Nanobody variants against a bacterial ribosome-associated protein

The binder covers a largely hydrophobic surface on the beta strands of a bacterial ribosome-associated protein, along with neighboring loops and the end of a helix. It is a nanobody (VHH), and it meets this surface with both its framework and its complementarity-determining regions (CDRs).

Target sequence: MTNRDDHAATTSDAPAHAESLPLRDDMIRLGQALKLAALVDDGAMAREVIEAGEVTVNGQVRTQRGAQLRDGDVVEFAGEAFVVAASRA

Starting binder: QLQLVESGGGLVQAGGSLRLSCTASGSAEHMGWFRQGPGKEREFVAYINWDASRIYYADSVKGRFTISRDNAKNTLYLQMNSLKSEDTAVYYCAAAGGGLLFRFVWGKGTRVTVSS

Here is the predicted structure of the unmutated complex.
């Protein structure tokens, strides 16, 4: 018995944590994460704000644009915060 | 959109303890606490994923604060021990979701005042 409607009652609660980006080798670089989150327009801006010490990861300032982020890392910049979510295909 | 309601804030003496709660209107994979002290920007306090296999704390609260969650009740907790005056802040519950990938959505906050 297949019943697609039996799963619809939970869809409003699931989308928040069901959507994750596939990560090559289970990581993303900090500069790429800022661009993907639409907090900067390009790599030059990402480099500038990171090197200026305006970005934190798990509450600690990171100054290298190439810093590797893993599933669960929390990034803060410009009053916004987001979490890296790994997807294992 | 996911709704978050914090409670448990209040006035407490330095050295005291408080436990904050946050009830979510639905499940969220990623949850956390942030805080904003007087005249400061909002800052990270603690993070927990769904099964508590990943937990992170800001250095300023390690060893004093404990994050936990009860998934059956969609409730997030923050146990705050050994409180200091610099812990005075509005504490915000946060969850990743609400239709935006990776971005935390916020509760309205609960005020904690630590008096000396």
């Amino acid at each position: 018995m297949t019943n697609r409607d039996d799963h619809a009652a939970t869809t409003s609660d699931a989308p928040a944590h069901a959507e994750s980006l596939p990560l090559r080798d289970d990581m993303i670089r900090l500069g790429q994460a800022l661009k993907l989150a639409a907090l900067v327009d390009d790599g030059a801006m990402a480099r500038e704000v990171i090197e200026a010490g305006e970005v934190t990861v798990n509450g600690q300032v990171r100054t290298q644009r190439g810093a590797q982020l893993r599933d669960g890392d929390v990034v803060e910049f410009a009053g916004e915060a987001f979490v890296v979510a790994a997807s294992r295909a | 959109q996911l709704q978050l309601v914090e409670s448990g804030g209040g006035l407490v003496q330095a050295g005291g303890s408080l436990r904050l709660s946050c009830t979510a209107s639905g499940s969220a994979e990623h949850m956390g606490w942030f805080r904003q002290g007087p005249g400061k920007e909002r800052e990270f306090v603690a993070y927990i994923n769904w099964d508590a296999s990943r937990i992170y704390y800001a250095d300023s609260v390690k060893g004093r604060f404990t994050i936990s969650r009860d998934n059956a009740k969609n409730t997030l907790y923050l146990q705050m021990n050994s409180l200091k005056s610099e812990d005075t802040a509005v504490y915000y519950c946060a969850a990743a979701g609400g239709g935006l990938l990776f971005r935390f959505v916020w509760g309205k906050g609960t005020r904690v005042t630590v008096s000396s």

Residues are numbered sequentially along each chain, not by an antibody convention. All structures and outcomes here are computed, so a prediction rather than an experiment decides each comparison.

In the starting complex, the binder's CDR3 runs beside a target strand, with binder F102 and F104 making backbone hydrogen bonds to target V83 and A81. Binder F34, F44 and Y47 cover the adjoining surface, while binder R54 and R103 form salt bridges with target D71 and E80. Each design is made from the running best, initially the starting binder, and compared with it.

Design 1. S27V leaves the predicted hold of the binder on the target about as it was. The serine, in CDR1, only grazes target D13, and the valine finds no lasting partner. Binder R103 trades its hydrogen bond to the backbone of target A37 for packing against target E80. Position 27 seems too peripheral for this swap to matter, and the starting binder remains the running best.

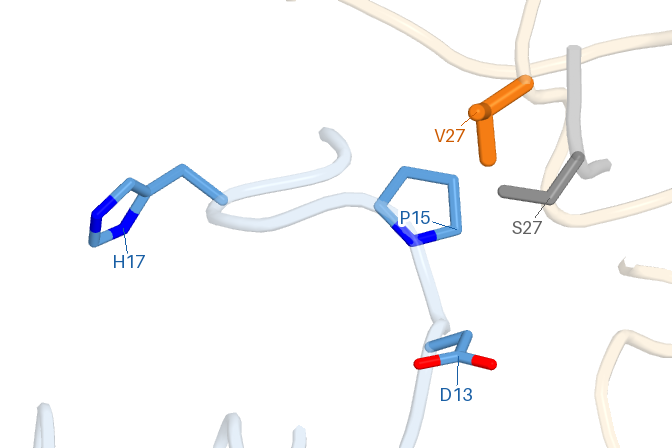
S27V near target D13, P15 and H17, with the old side chain in gray, the new one in orange and target residues in blue. Dashes in these pictures mark polar contacts in a single prediction; the text follows the consensus of the predictions, so the two can differ.

Design 2. F102A is predicted to be a large improvement on the running best. The CDR3 phenylalanine rests against target L21, F82 and A85, whereas alanine keeps only the backbone hydrogen bond with target V83. The binder shifts, however, and gains contacts elsewhere. Its L100 pairs backbone to backbone with target A85, its F34 reaches target V74, and its Y56 hydrogen-bonds to the backbone of target D71. The bulky ring may have kept CDR3 from lying fully along the target strand. F102A is carried forward.

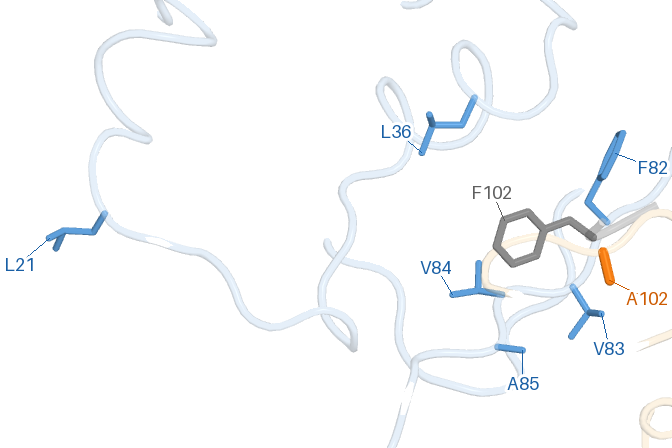
F102A with target L21, L36 and F82 through A85.

Design 3. According to the structural model, L101V increases binding to the target. In the shifted pose, binder L101 sits between the target's helix (A33, L36) and strand (F82, V84). Valine keeps L36 and F82, gives up A33 and V84, and picks up A37. Its shorter, beta-branched side chain is still hydrophobic and may fit this groove more easily. L101V is carried forward.

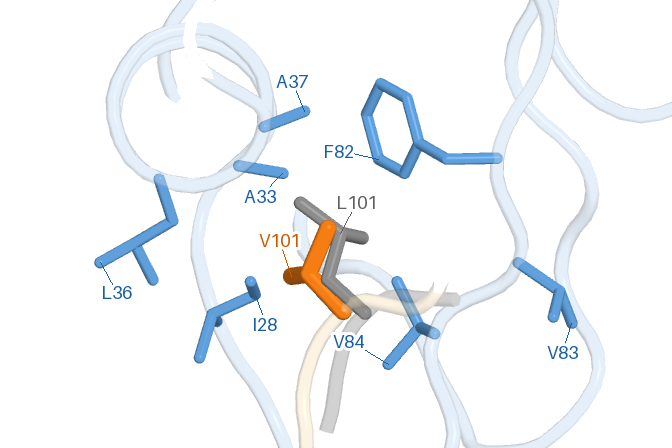
L101V among target A33, L36, A37, F82 and V84.

Design 4. In the modelled complex, the R54T/A102P variant binds more favorably than the running best. Binder R54, in CDR2, now lies near the similarly charged target R70, and the neutral threonine merely brushes target D71 and G72. Proline at 102 keeps the backbone hydrogen bond with target V83 and adds packing against it. Binder R42 also gains a hydrogen bond to the backbone of target G79, and binder V101 reaches target A33. Reduced charge repulsion and a stiffer CDR3 could each contribute, but this design does not separate them. Both mutations are carried forward.

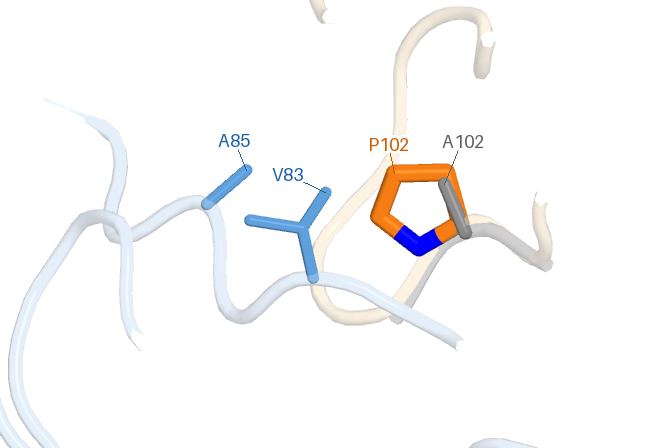
A102P beside target V83 and A85, with the old binder superimposed on the new pose.

Design 5. Introducing L100I/P102F is expected to lower binding to the target sharply. Both positions retain their backbone hydrogen bonds, but phenylalanine lacks the proline's packing against target V83. Binder V101 and R103 lose their packing with target A33 and A37, although binder Y56 gains contact with target N58. The result agrees with the cost of phenylalanine seen in design 2, though isoleucine may share the blame. Neither mutation is kept.

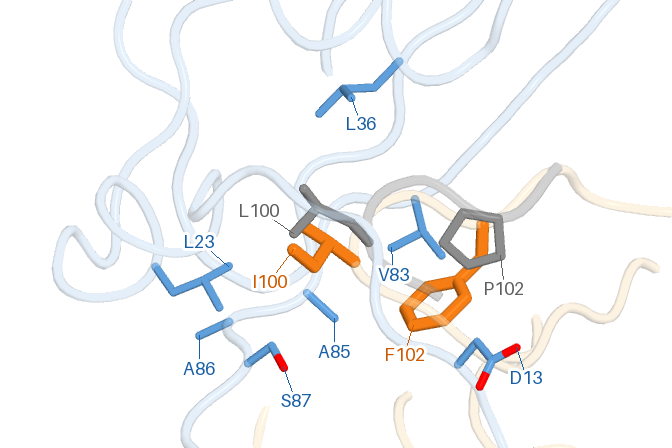
L100I/P102F with target L23, L36, V83, A85 and A86.

Design 6. H30T/A52G leaves the predicted hold on the target far looser than that of the running best. Binder H30, in CDR1, lies against target V83 and A85, while binder A52, in CDR2, has no consistent contact. The variant cannot be placed reliably on the target, so its contacts are unknown. Threonine may be too short to replace the histidine ring, or glycine may make CDR2 too flexible. The pair is dropped.

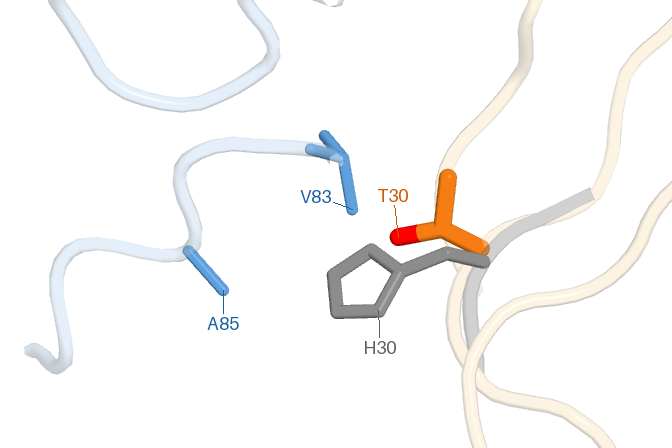
H30T beside target V83 and A85, with the variant superimposed on the earlier design's pose.

Design 7. According to the structural model, P102V decreases binding to the target. Valine preserves the backbone hydrogen bond with target V83 but not the packing. Binder R42 loses its hydrogen bond to target G79, and binder V101 and R103 no longer pack against the target helix, while binder Y56 gains target N58. This single mutation shows that proline is preferred to a side chain of similar size, perhaps because its ring fixes a useful backbone shape. P102 stays.

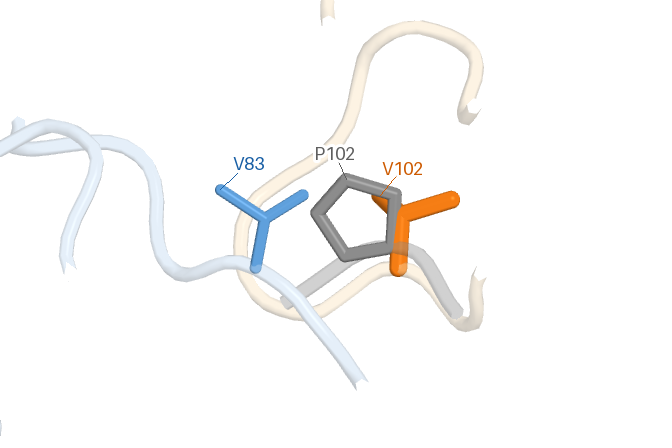
P102V beside target V83, with the old binder superimposed on the new pose.

Design 8. In the modelled complex, the F104W variant binds far less favorably than the running best. Binder F104, late in CDR3, nestles among target V74, A81, F82 and V83 and pairs with the backbone of A81. With tryptophan, no dependable binding arrangement emerges. The larger indole probably fits poorly on a patch that suits a phenyl ring. F104 stays.

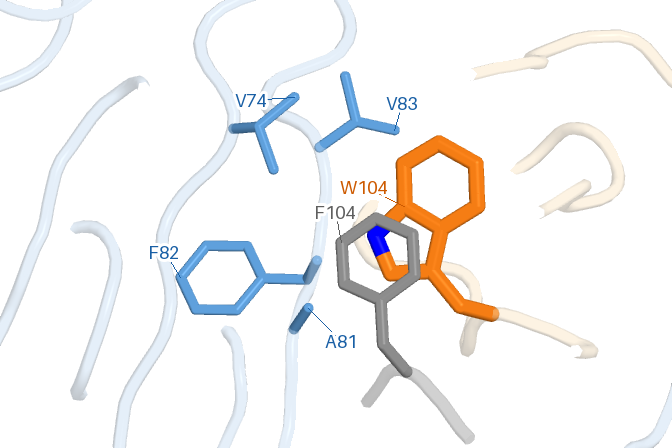
F104W with target V74, A81, F82 and V83.

Design 9. Introducing R103G/F104L is expected to lower binding greatly. Binder R103 forms a salt bridge with target E80, and it both packs against target A37 and hydrogen-bonds to its backbone. Glycine removes that side chain, while leucine replaces the flat ring next door with a smaller, branched group. The variant's position on the target is uncertain, and the loss cannot be assigned to either mutation alone. Both are dropped.

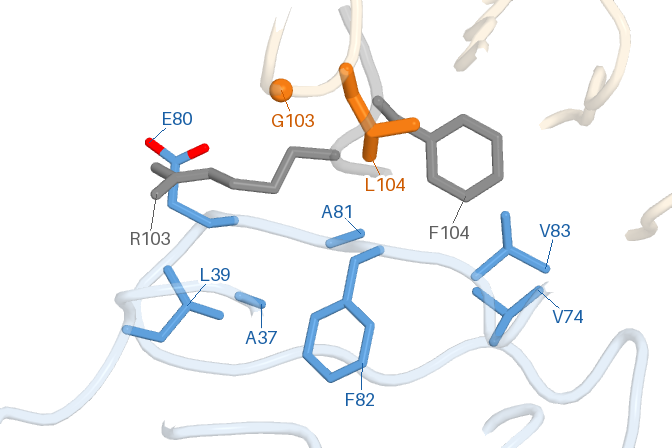
R103G/F104L with target A37, V74 and E80 through V83, the variant superimposed on the earlier design's pose.

Design 10. P102G/R103N leaves the predicted hold on the target looser. Glycine keeps the backbone hydrogen bond with target V83 but loses the packing there. Asparagine still hydrogen-bonds to the backbone of target A37, yet lacks the arginine's packing and its salt bridge with target E80. New contacts from binder Y56 to target N58 and from binder L100 to target L36 apparently do not compensate. The running best is unchanged.

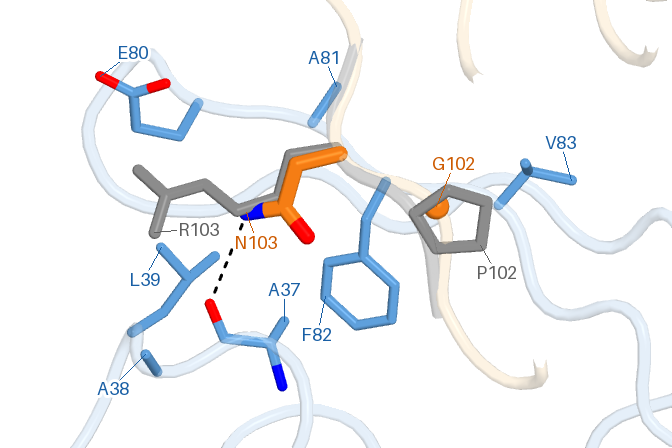
P102G/R103N with target A37 through L39 and E80 through V83.

Design 11. L100I/F104I is predicted to be a large regression from the running best. Binder L100 and F104 flank the paired stretch of CDR3, bonding to the backbones of target A85 and A81. The variant yields no trustworthy pose from which to read new contacts. Isoleucine may cover the hydrophobic patch under position 104 less well than phenylalanine, but an effect at position 100 cannot be excluded. Neither mutation is kept.

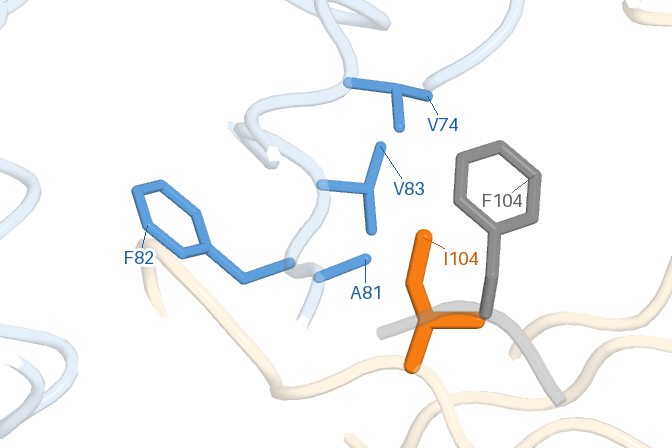
F104I with target V74, A81, F82 and V83.

Design 12. According to the structural model, H30F/F104W strongly decreases binding to the target. Both original binder residues touch target V83, and both replacements are larger, so crowding is plausible. The modelled complex is too uncertain to confirm this. Because F104W already causes a large loss by itself, the result says little about H30F. Both are dropped.

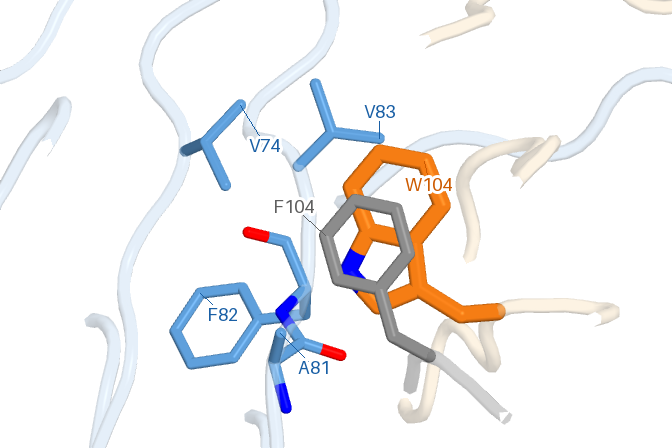
The F104W mutation of this pair, with target V74 and A81 through V83.

Design 13. In the modelled complex, the L100Y/P102L variant binds much less favorably than the running best. Both backbone hydrogen bonds survive, and tyrosine adds contacts with target P22, I28 and L36. Leucine, however, lacks the proline's packing against target V83, and binder V101 and R103 lose their packing with target A33 and A37. The same losses accompany valine and phenylalanine at 102, which suggests that replacing proline is part of the problem. The running best stands.

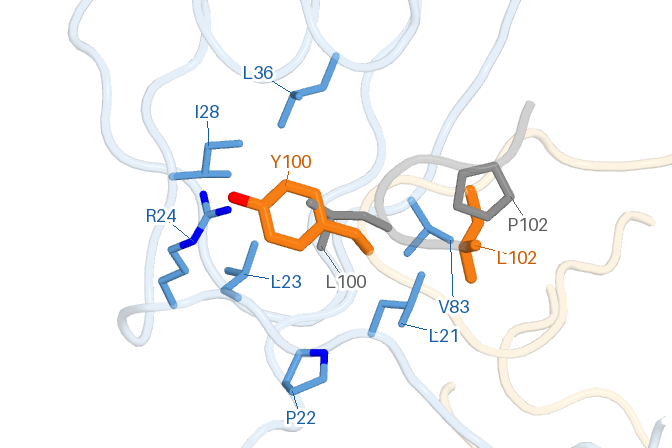
L100Y/P102L with target L21 through R24, I28, L36 and V83.

Design 14. Introducing L100T is expected to lower binding severely. The leucine's only steady contact is its backbone hydrogen bond with target A85, which threonine could also make in principle, yet the variant has no well-defined placement. The contacts do not explain this result. Leucine may help support the shape of CDR3, and it is retained.

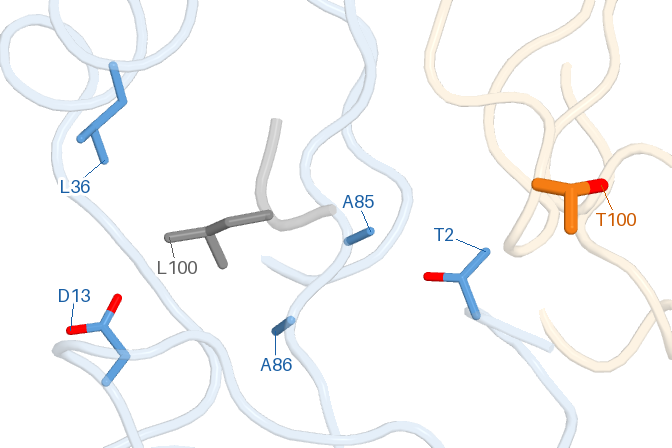
L100T with target L36, A85 and A86, the variant superimposed on the earlier design's pose.

Design 15. G99M leaves the predicted hold on the target much looser. Binder G99, in CDR3, only skims target A85, and methionine makes no stable contact, so the interface offers no clear explanation. The loop may need backbone angles or a tight space that suit glycine. G99 stays.

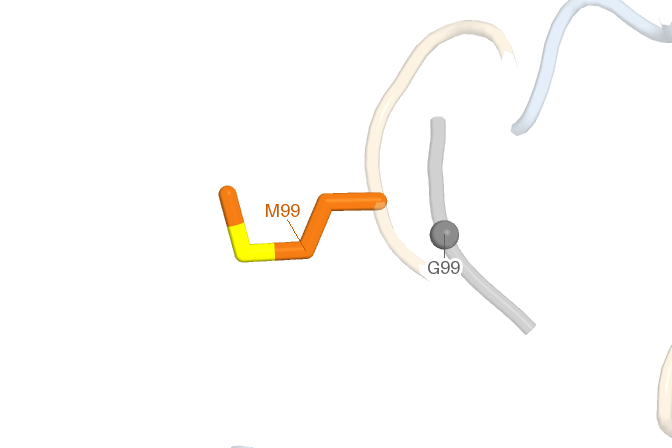
G99M, with no target residue near enough to be drawn.

Design 16. H30Y is predicted to be a large regression from the running best. Tyrosine keeps the histidine's packing against target V83 and A85 and even adds a hydrogen bond to target R88. These contacts do not account for the loss, although the larger ring may be harder to accommodate beside CDR3. H30 stays.

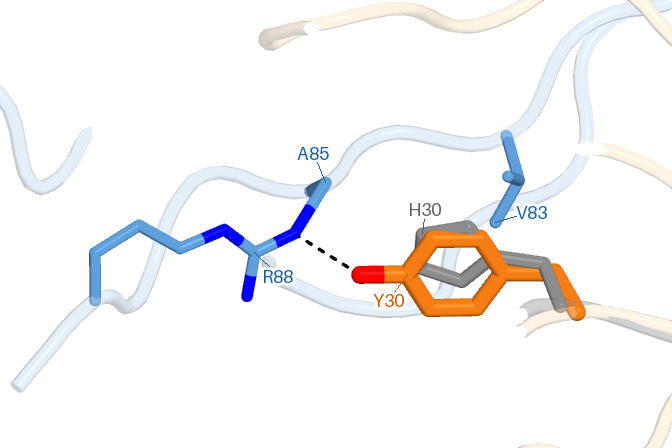
H30Y with target V83, A85 and R88.

The best binder overall is design 4, which carries R54T/L101V/F102P relative to the start. It is predicted to bind far better than the starting binder, and its interface is modelled with confidence.

Final binder: QLQLVESGGGLVQAGGSLRLSCTASGSAEHMGWFRQGPGKEREFVAYINWDASTIYYADSVKGRFTISRDNAKNTLYLQMNSLKSEDTAVYYCAAAGGGLVPRFVWGKGTRVTVSS

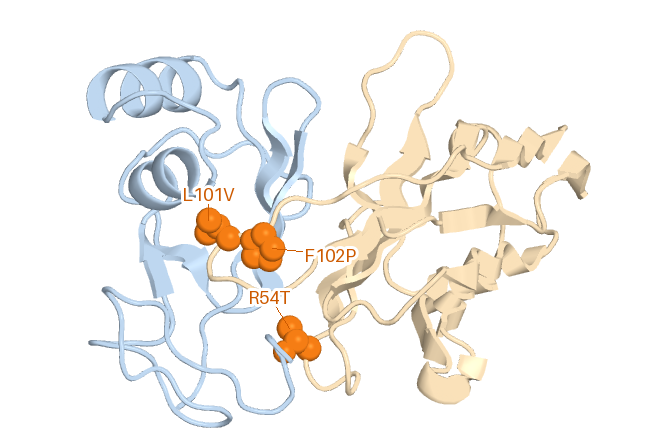
The whole final complex, with the target in pale blue, the binder in pale orange and the side chains that differ from the start as orange spheres.

Against this target, the predictions favor a CDR3 that pairs with the exposed strand edge, the backbones of binder positions 100, 102 and 104 bonding to target A85, V83 and A81. The preferred side chains are glycine at 99, leucine at 100, a compact hydrophobic valine at 101 between helix and strand, proline at 102 and phenylalanine at 104. Arginine at 103 links target A37 and E80, and neutral threonine at 54 avoids a like charge near target R70, though neither position is varied alone. Binder H30 rests on target V83 and A85, while the unvaried aromatics F34, F44, Y47, Y56 and W106 cover the sheet and its neighboring loop.

The predictions disfavor phenylalanine or valine at binder position 102, tryptophan at 104, threonine at 100, methionine at 99 and tyrosine at 30. Aliphatic residues at 104 also fare poorly, though they appear only alongside other mutations. Overall, they favor side chains that appear to let CDR3 sit closely along the target strand over larger ones that simply touch more of the target.